Nanobody designs against a RelE/StbE family toxin

The site on this toxin posed a mixed chemical problem: leucine, isoleucine and tyrosine side chains lay among lysines and a histidine, so a binder had to cover greasy surface while accommodating positive charge nearby. The target was a type II toxin-antitoxin mRNA interferase of the RelE/StbE family from the Patescibacteria group, and the binder was a 116-residue nanobody. All structures and outcomes described here came from computation, and none was measured in an experiment.

Target sequence: MEIILSHDASKQYKRLPISDKTKINKKLITLYQDPYGGKKLAGELEGIRSLRVWPYCILYAINKKTNMVEMHKIAHRQSVYK

Starting nanobody: EVQLQASGGGLVQAGGSLRLSCAASRSIRTAIELGWYRQAPGKQRELVASIFSDGSTEYPDSVKGRFAISRDNAENTVYLQMNSLKPEDTAVYYCNTERVILGDFWGQGTQVTVSS

In silico complex, binder last:
């Protein structure tokens, strides 16, 4: 599966320091091996998965029709689940 | 592993126009950002246009209103329309894309020379 970023996720990624991008990229590589590896979320976030990369969380969904991992948000852990 | 080929440069008189093209060897649909940069002799490379996945664009004040970036996902090509060109716009122009994991990719430059 390829990984595509939303507009919001793209801006969030671009603002990160190189060191944080490196950590996030290492975690994103794991999604090529197992796109379902993130924690399933519930409630208003049903269908969304969370992948932790301290101090951030990556919120993503799997679109089976397009065969894509869709990253919706990269946010600080304290604010990501609002 | 993403190859970018910039073209469309040349010699033009002040007040003239040029359209630069940047062809990508892979789909540009998943790119975080597509951009054009320029570098004049003895100066640092500077951003002149960016386009994001939602079609939004950004320009520095030095070119705002004169330059326009666009993309054609079906042709895997990014364009830079340069109008009202000035001698100060003389530079090598580079296209760039950023992708998660793979990093930044740069095209070979295309020379733009604006004569007075």
């Amino acid at each position: 599966m390829e990984i595509i970023l939303s507009h919001d996720a793209s801006k969030q990624y671009k603002r990160l320091p190189i060191s944080d991008k490196t950590k996030i990229n290492k975690k994103l590589i794991t999604l090529y091996q197992d796109p379902y590896g993130g924690k399933k979320l519930a409630g208003e976030l049903e269908g969304i998965r969370s992948l932790r990369v301290w101090p951030y969380c990556i919120l993503y969904a799997i679109n089976k029709k397009t065969n894509m991992v869709e990253m919706h948000k990269i946010a600080h852990r304290q604010s990501v689940y609002k | 592993e993403v190859q970018l080929q910039a073209s469309g440069g040349g010699l033009v008189q002040a007040g003239g126009s040029l359209r630069l093209s940047c062809a990508a060897s892979r789909s540009i649909r998943t790119a975080i950002e597509l951009g054009w940069y320029r570098q004049a002799p003895g100066k640092q490379r500077e951003l002149v246009a960016s386009i994001f996945s939602d079609g939004s664009t950004e320009y520095p004040d030095s070119v705002k209103g004169r330059f326009a970036i666009s993309r054609d996902n079906a042709e895997n090509t990014v364009y830079l329309q340069m109008n009202s060109l000035k001698p100060e716009d003389t530079a090598v122009y580079y296209c760039n894309t950023e992708r998660v994991i793979l990093g930044d990719f740069w095209g070979q430059g295309t020379q733009v020379t604006v004569s007075s």

Numbering runs sequentially along each chain and follows no antibody scheme. Every mutation was in the nanobody, and each design was compared with its parent, the best design up to that point.

Design 1. E98Y/I101R altered CDR3, where E98 formed salt bridges with target K14 and K21, and I101 lay against target N25, L28, I29 and Y32, with a backbone hydrogen bond to N25. The pair was predicted to weaken binding and was dropped. No reliable pose emerged. Removing an acid beside lysines and putting a cation on a largely nonpolar patch could each have been responsible.

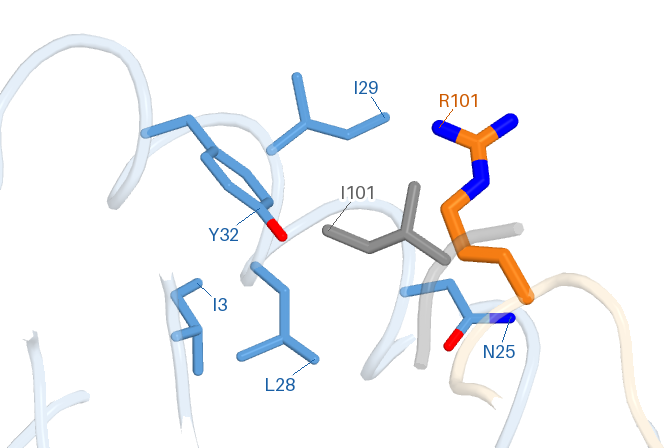
I101R beside target N25, L28, I29 and Y32, with the old side chain gray, the new one orange and target residues blue. Here and below, any dashes link polar atoms that lie close in one sampled model; only those that persist from model to model count as bonds in the text.

Design 2. D54Y replaced a CDR2 aspartate that rested against target H7. It was predicted to strengthen binding and became the parent. The tyrosine lay across target I4, L5 and S6, where a strand runs into a loop. Its ring probably covered nonpolar surface that a short, charged side chain could not use.

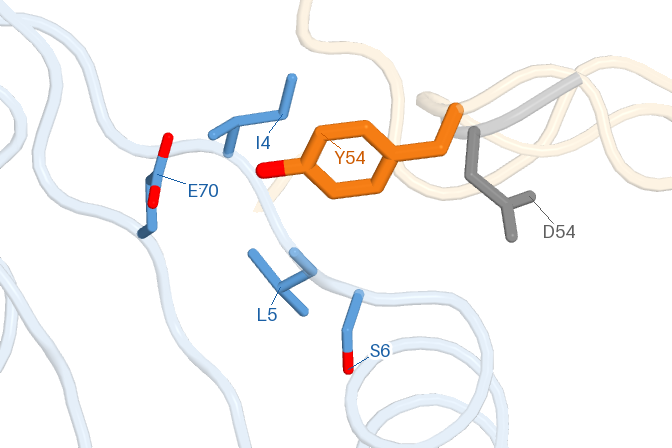
D54Y near target I4, L5, S6 and E70, with the old binder laid onto the new pose.

Design 3. E33T/V100L changed a CDR1 glutamate salt-bridged to target K14 and a CDR3 valine seated on target L5, Y13 and L28. The complex was predicted to be stabilized, and both mutations were carried forward. T33 hydrogen-bonded to K14, while L100 kept the valine's partners and also reached target I3. Binder S56 gained contact with target H7, though backbone hydrogen bonds from binder I32 to target S10 and binder I101 to target N25 disappeared. Leucine may have filled the hydrophobic patch more completely, but the mutations were not tested separately.

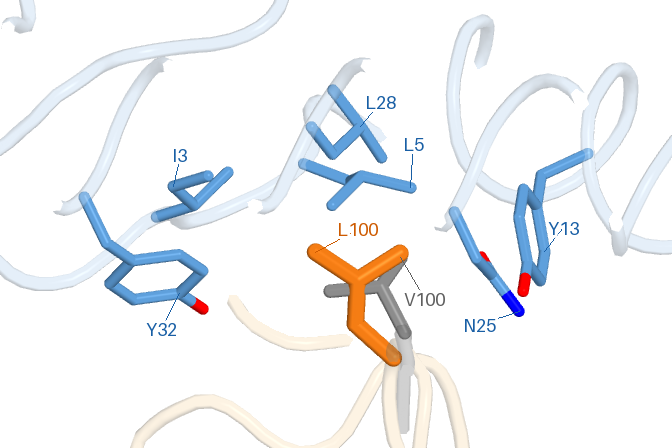
V100L among target I3, L5, Y13 and L28.

Design 4. S53N enlarged a CDR2 serine that touched target I4. Predicted binding weakened, so the serine stayed. Asparagine kept the I4 contact and added a hydrogen bond to the backbone of target L5, but binder Y54 lost its hold on L5. The new bond apparently did not repay the disturbed packing next door.

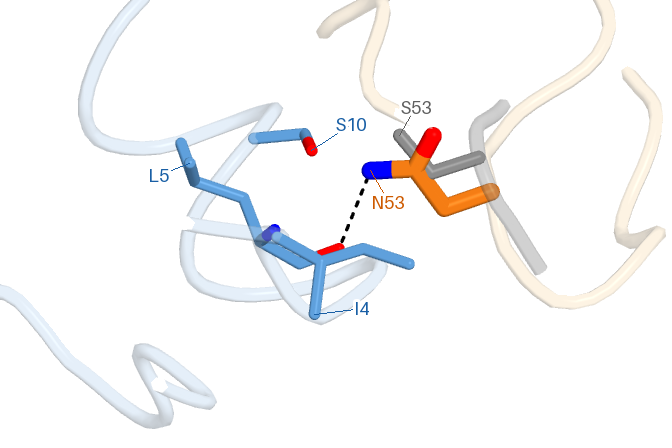
S53N beside target I4, L5 and S10.

Design 5. E98Q/I101S neutralized the glutamate paired with target K14 and K21 and shortened the isoleucine lying on target N25 and Y32. These mutations were predicted to destabilize the complex severely, and the parent was retained. The nanobody could not be placed with confidence. Glutamine has nearly the shape of glutamate but cannot form salt bridges, and serine offers little packing surface; either loss might have mattered.

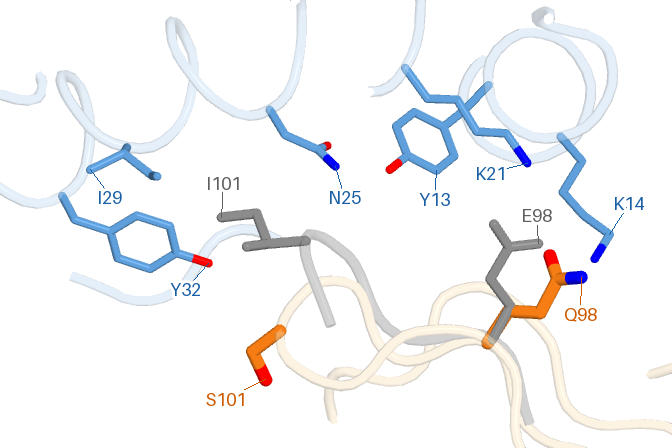
I101S and E98Q with target K14, K21, N25 and Y32, laid onto the parent's pose.

Design 6. T33V/Y54W exchanged the threonine hydrogen-bonded to target K14 and the tyrosine covering target I4, L5 and S6. A large loss of binding was predicted, and neither mutation was kept. There was no trustworthy pose to inspect. Valine lacks the hydroxyl that could accept a bond from lysine, and tryptophan may have fitted the strand poorly, but their shares of the loss were unknown.

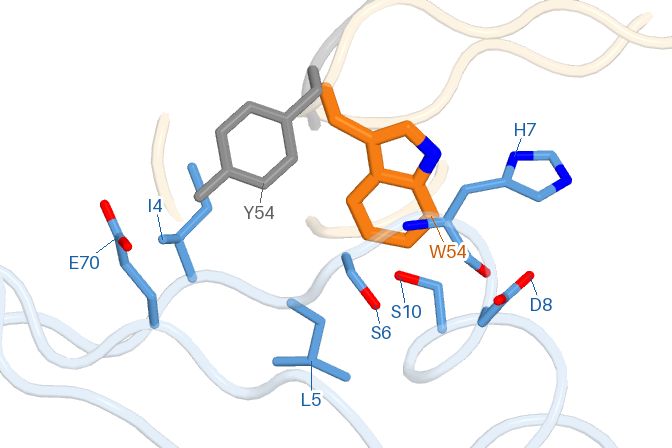
Y54W near target I4, L5, S6 and H7, laid onto the parent's pose.

Design 7. Y54K/L100R substituted the tyrosine on target I4, L5 and S6 and the leucine on target I3, L5, Y13 and L28. The design was predicted to weaken binding greatly and was set aside. Its binding mode was unresolved. Both mutations brought positive charge to nonpolar contacts on an already lysine-rich target, a plausible cause that could not be assigned to either alone.

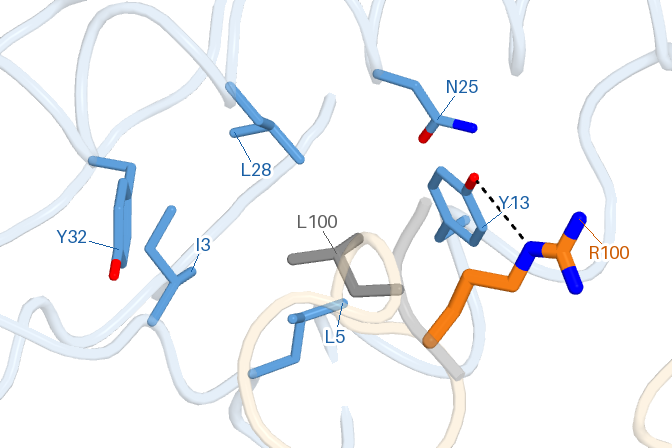
L100R among target I3, L5, Y13 and L28.

Design 8. S56Y put a ring in place of a CDR2 serine that touched and hydrogen-bonded to target H7. Predicted binding was essentially unchanged, and the parent stood. Tyrosine still leaned on H7, but the hydrogen bonds to that histidine from position 56 and from binder E58 were gone. Ring packing may have roughly offset them.

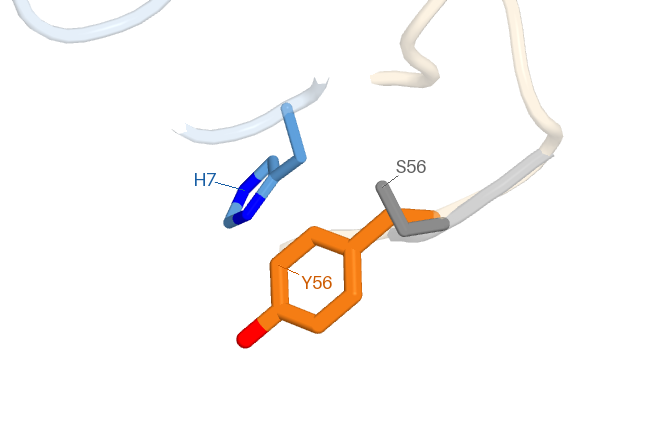
S56Y next to target H7.

Design 9. F52N replaced the CDR2 phenylalanine that lay on target H7, S10 and K11. This mutation was predicted to destabilize the complex sharply and was discarded. No dependable pose was found. A small amide probably could not replace the broad face that the ring presented to this helix.

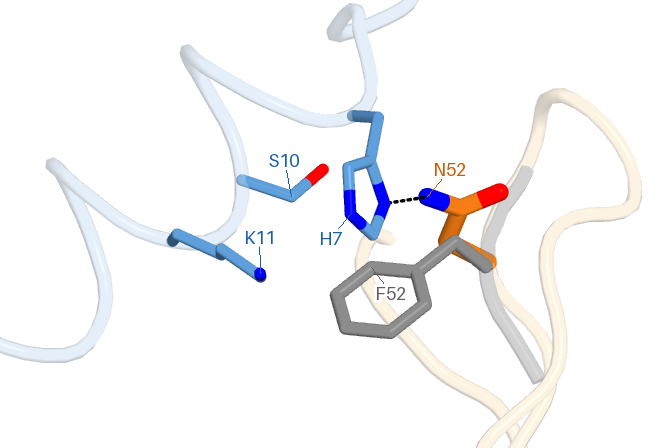
F52N facing target H7, S10 and K11.

Design 10. Y54P put proline where tyrosine spanned target I4, L5 and S6. Binding was predicted to weaken substantially, so tyrosine remained. Proline touched only target S6 and H7, and other contacts shifted. Binder S53 moved from target I4 to L5, hydrogen-bonding to its backbone, and binder E98 met target Y13, while binder I32 lost target K14 and binder L100 lost target L5. Uncovering the strand and constraining the loop were likely costs.

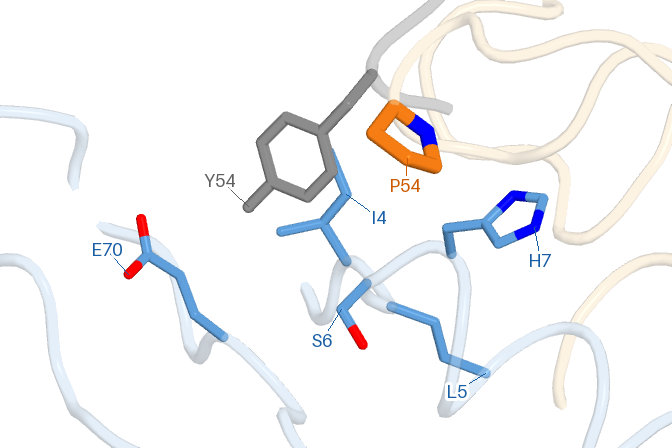
Y54P near target I4, L5, S6 and H7.

Design 11. I32N changed a CDR1 isoleucine nestled among target L5, S10, Y13 and K14. The prediction was for a much less stable complex, and the mutation went no further. The model gave no credible placement. Asparagine is not much smaller than isoleucine, so the likelier problem was a polar amide against the target's leucine and tyrosine.

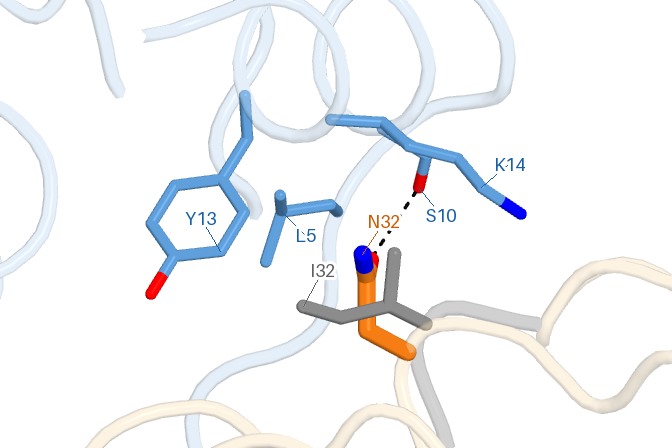
I32N among target L5, S10, Y13 and K14.

Design 12. R29T/L100D combined a mutation in CDR1, where the binder's R29 only grazed target E2, I4 and M68, with one at the leucine on target I3, L5, Y13 and L28. Together they were predicted to weaken binding drastically, and the parent was kept. The pose was left uncertain. Burying a carboxylate in a hydrophobic patch was the more obvious suspect, although R29T was never examined alone.

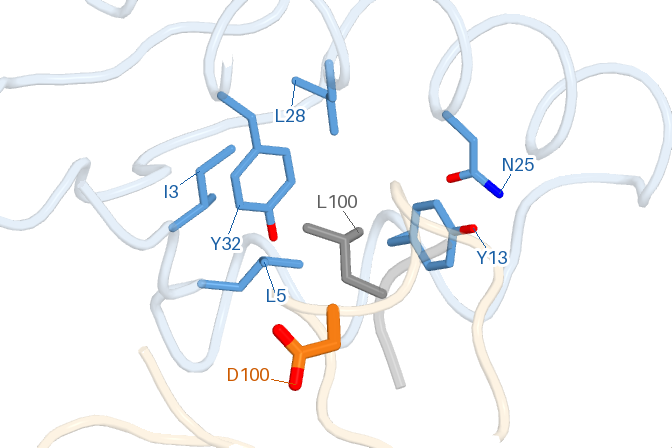
L100D among target I3, L5, Y13 and L28.

Design 13. S53R/Y54W enlarged neighboring residues, the serine on target I4 and the tyrosine on target I4, L5 and S6. The complex was predicted to be strongly destabilized, and the pair was dropped. Arginine still touched I4, but tryptophan sat on S6 and H7, away from the strand. Binder F52, S56 and E58 all lost interactions with target H7, suggesting that the combined bulk displaced CDR2.

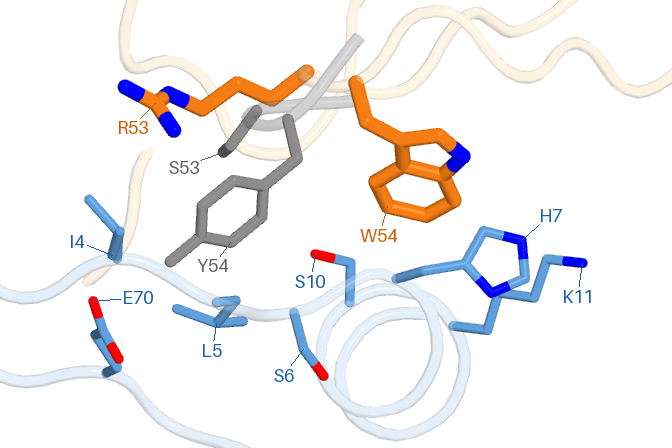
Y54W and S53R around target I4, L5, S6 and H7.

Design 14. S53A removed the hydroxyl from the serine touching target I4. It was predicted to stabilize the complex and was adopted into the parent. Alanine kept the I4 contact, and binder E58 gained contact with target K11. Given the results with asparagine and arginine, this position seemed to suit a small nonpolar group that left its neighbors room.

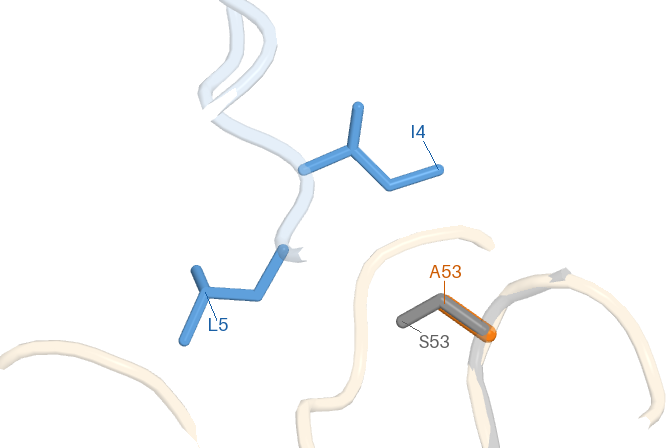
S53A beside target I4 and L5.

Design 15. F52Y added a hydroxyl to the ring lying on target H7, S10 and K11. No clear change in binding was predicted, and phenylalanine was retained. Tyrosine touched the same residues, although binder E58 lost its interactions with target H7 and K11. In light of F52N, the ring appeared to be the useful feature, with the hydroxyl bringing no net gain.

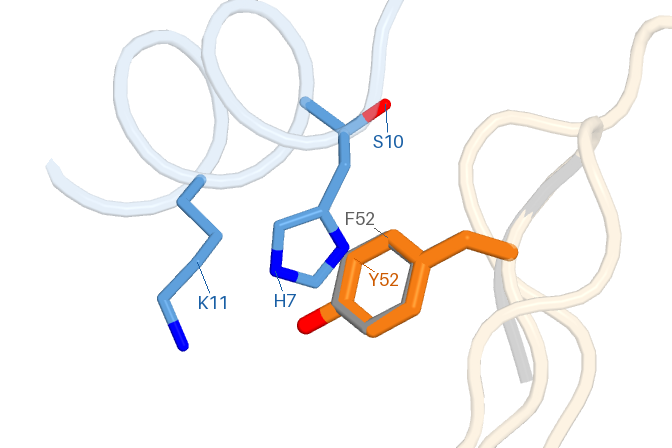
F52Y facing target H7, S10 and K11.

Design 16. I32V/S56N trimmed the isoleucine among target L5, S10, Y13 and K14 and replaced the serine hydrogen-bonded to target H7. The pair was predicted to strengthen binding, and this design became the parent. Valine gave up K14 but kept the other contacts and made a backbone hydrogen bond to S10. N56 touched H7 without a hydrogen bond, binder E58 stopped packing against H7, and the backbone of binder I101 bonded to target Y13. A smaller hydrophobe may have let the loops settle closer, though neither mutation could be credited alone.

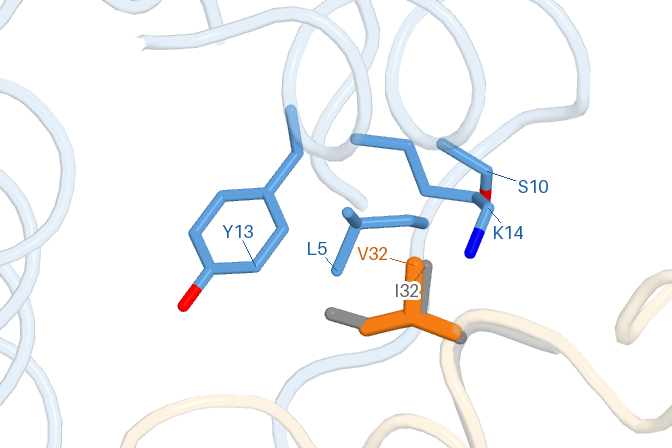
I32V among target L5, S10, Y13 and K14.

Design 17. F52E/R99Y replaced the ring on target H7, S10 and K11 and a CDR3 arginine that only brushed target Y13. Weaker binding was predicted, and the parent stayed. E52 touched H7 and S10 and hydrogen-bonded to H7, while Y99 found no lasting partner. Binder E58 lost its hydrogen bond to H7 and its salt bridge with K11, and binder V32 lost its backbone bond to S10. Losing the ring and crowding acids together may have contributed, but R99Y could not be excluded.

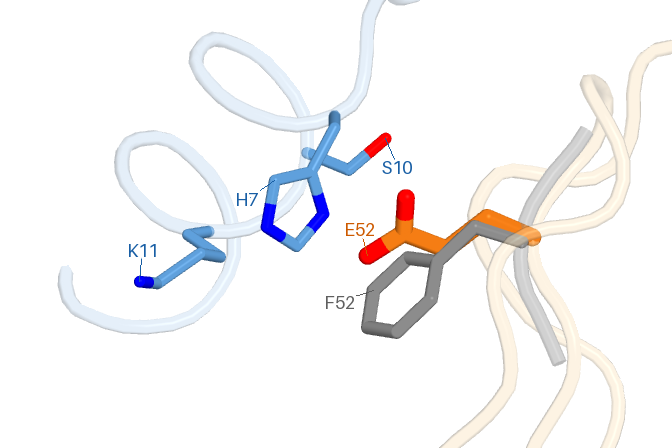
F52E facing target H7, S10 and K11.

Design 18. I101Q changed the isoleucine that lay on target N25, I29 and Y32 and bonded through its backbone to target Y13. The stability of the complex was predicted to stay about level, so isoleucine was kept. Glutamine gave up I29 and the Y13 bond but still touched N25 and Y32, and it hydrogen-bonded to both the side chain and backbone of N25. Polar bonds seemed to compensate for the lost hydrophobic contact.

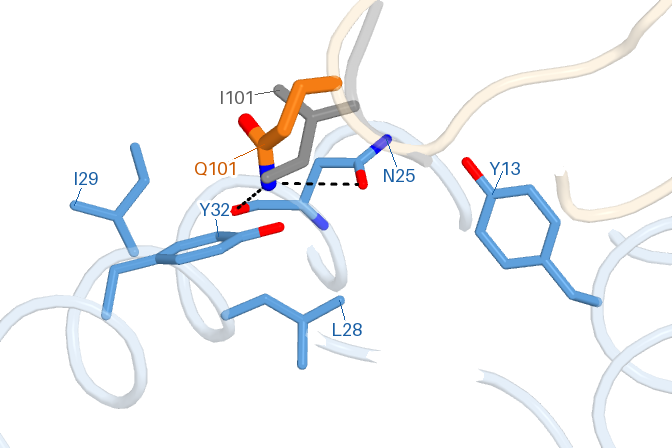
I101Q near target Y13, N25, I29 and Y32.

The best design overall was design 16, which carried I32V/E33T/S53A/D54Y/S56N/V100L. It was predicted to bind far more strongly than the starting nanobody, with a confidently modelled interface.

Final nanobody: EVQLQASGGGLVQAGGSLRLSCAASRSIRTAVTLGWYRQAPGKQRELVASIFAYGNTEYPDSVKGRFAISRDNAENTVYLQMNSLKPEDTAVYYCNTERLILGDFWGQGTQVTVSS

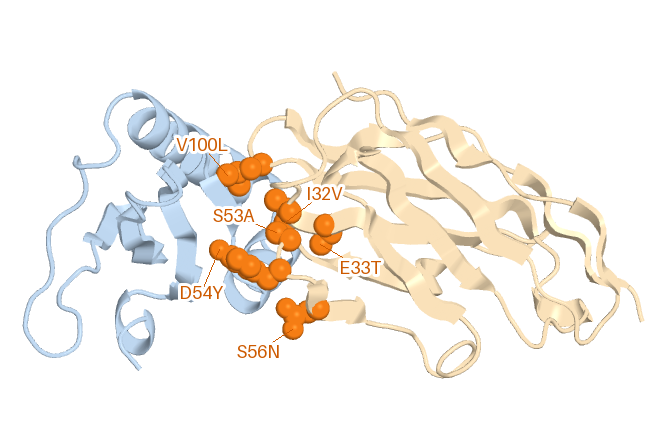
The whole final complex, with the target pale blue, the binder pale orange and side chains that differ from the start as orange spheres.

The predictions favored nonpolar side chains over the target's I3, L5, Y13 and L28, supplied by leucine at binder position 100 and valine at 32. In CDR2 they favored phenylalanine or tyrosine at 52 against target H7, S10 and K11, a small alanine at 53 against target I4, and tyrosine at 54 along target I4, L5 and S6. The target's lysines were met by acids or a hydroxyl: binder E98 for K14 and K21, E58 for K11, and T33 for K14. Designs that removed E98 or T33 fared poorly, though always alongside another mutation. Position 56 was more permissive, and 101 accepted isoleucine or glutamine against target N25 and Y32. The predictions argued against a polar residue at 32, charge of either sign at 100, loss of the ring at 52, larger residues at 53 and proline at 54, while tryptophan and lysine at 54 were disfavored in the combinations tried.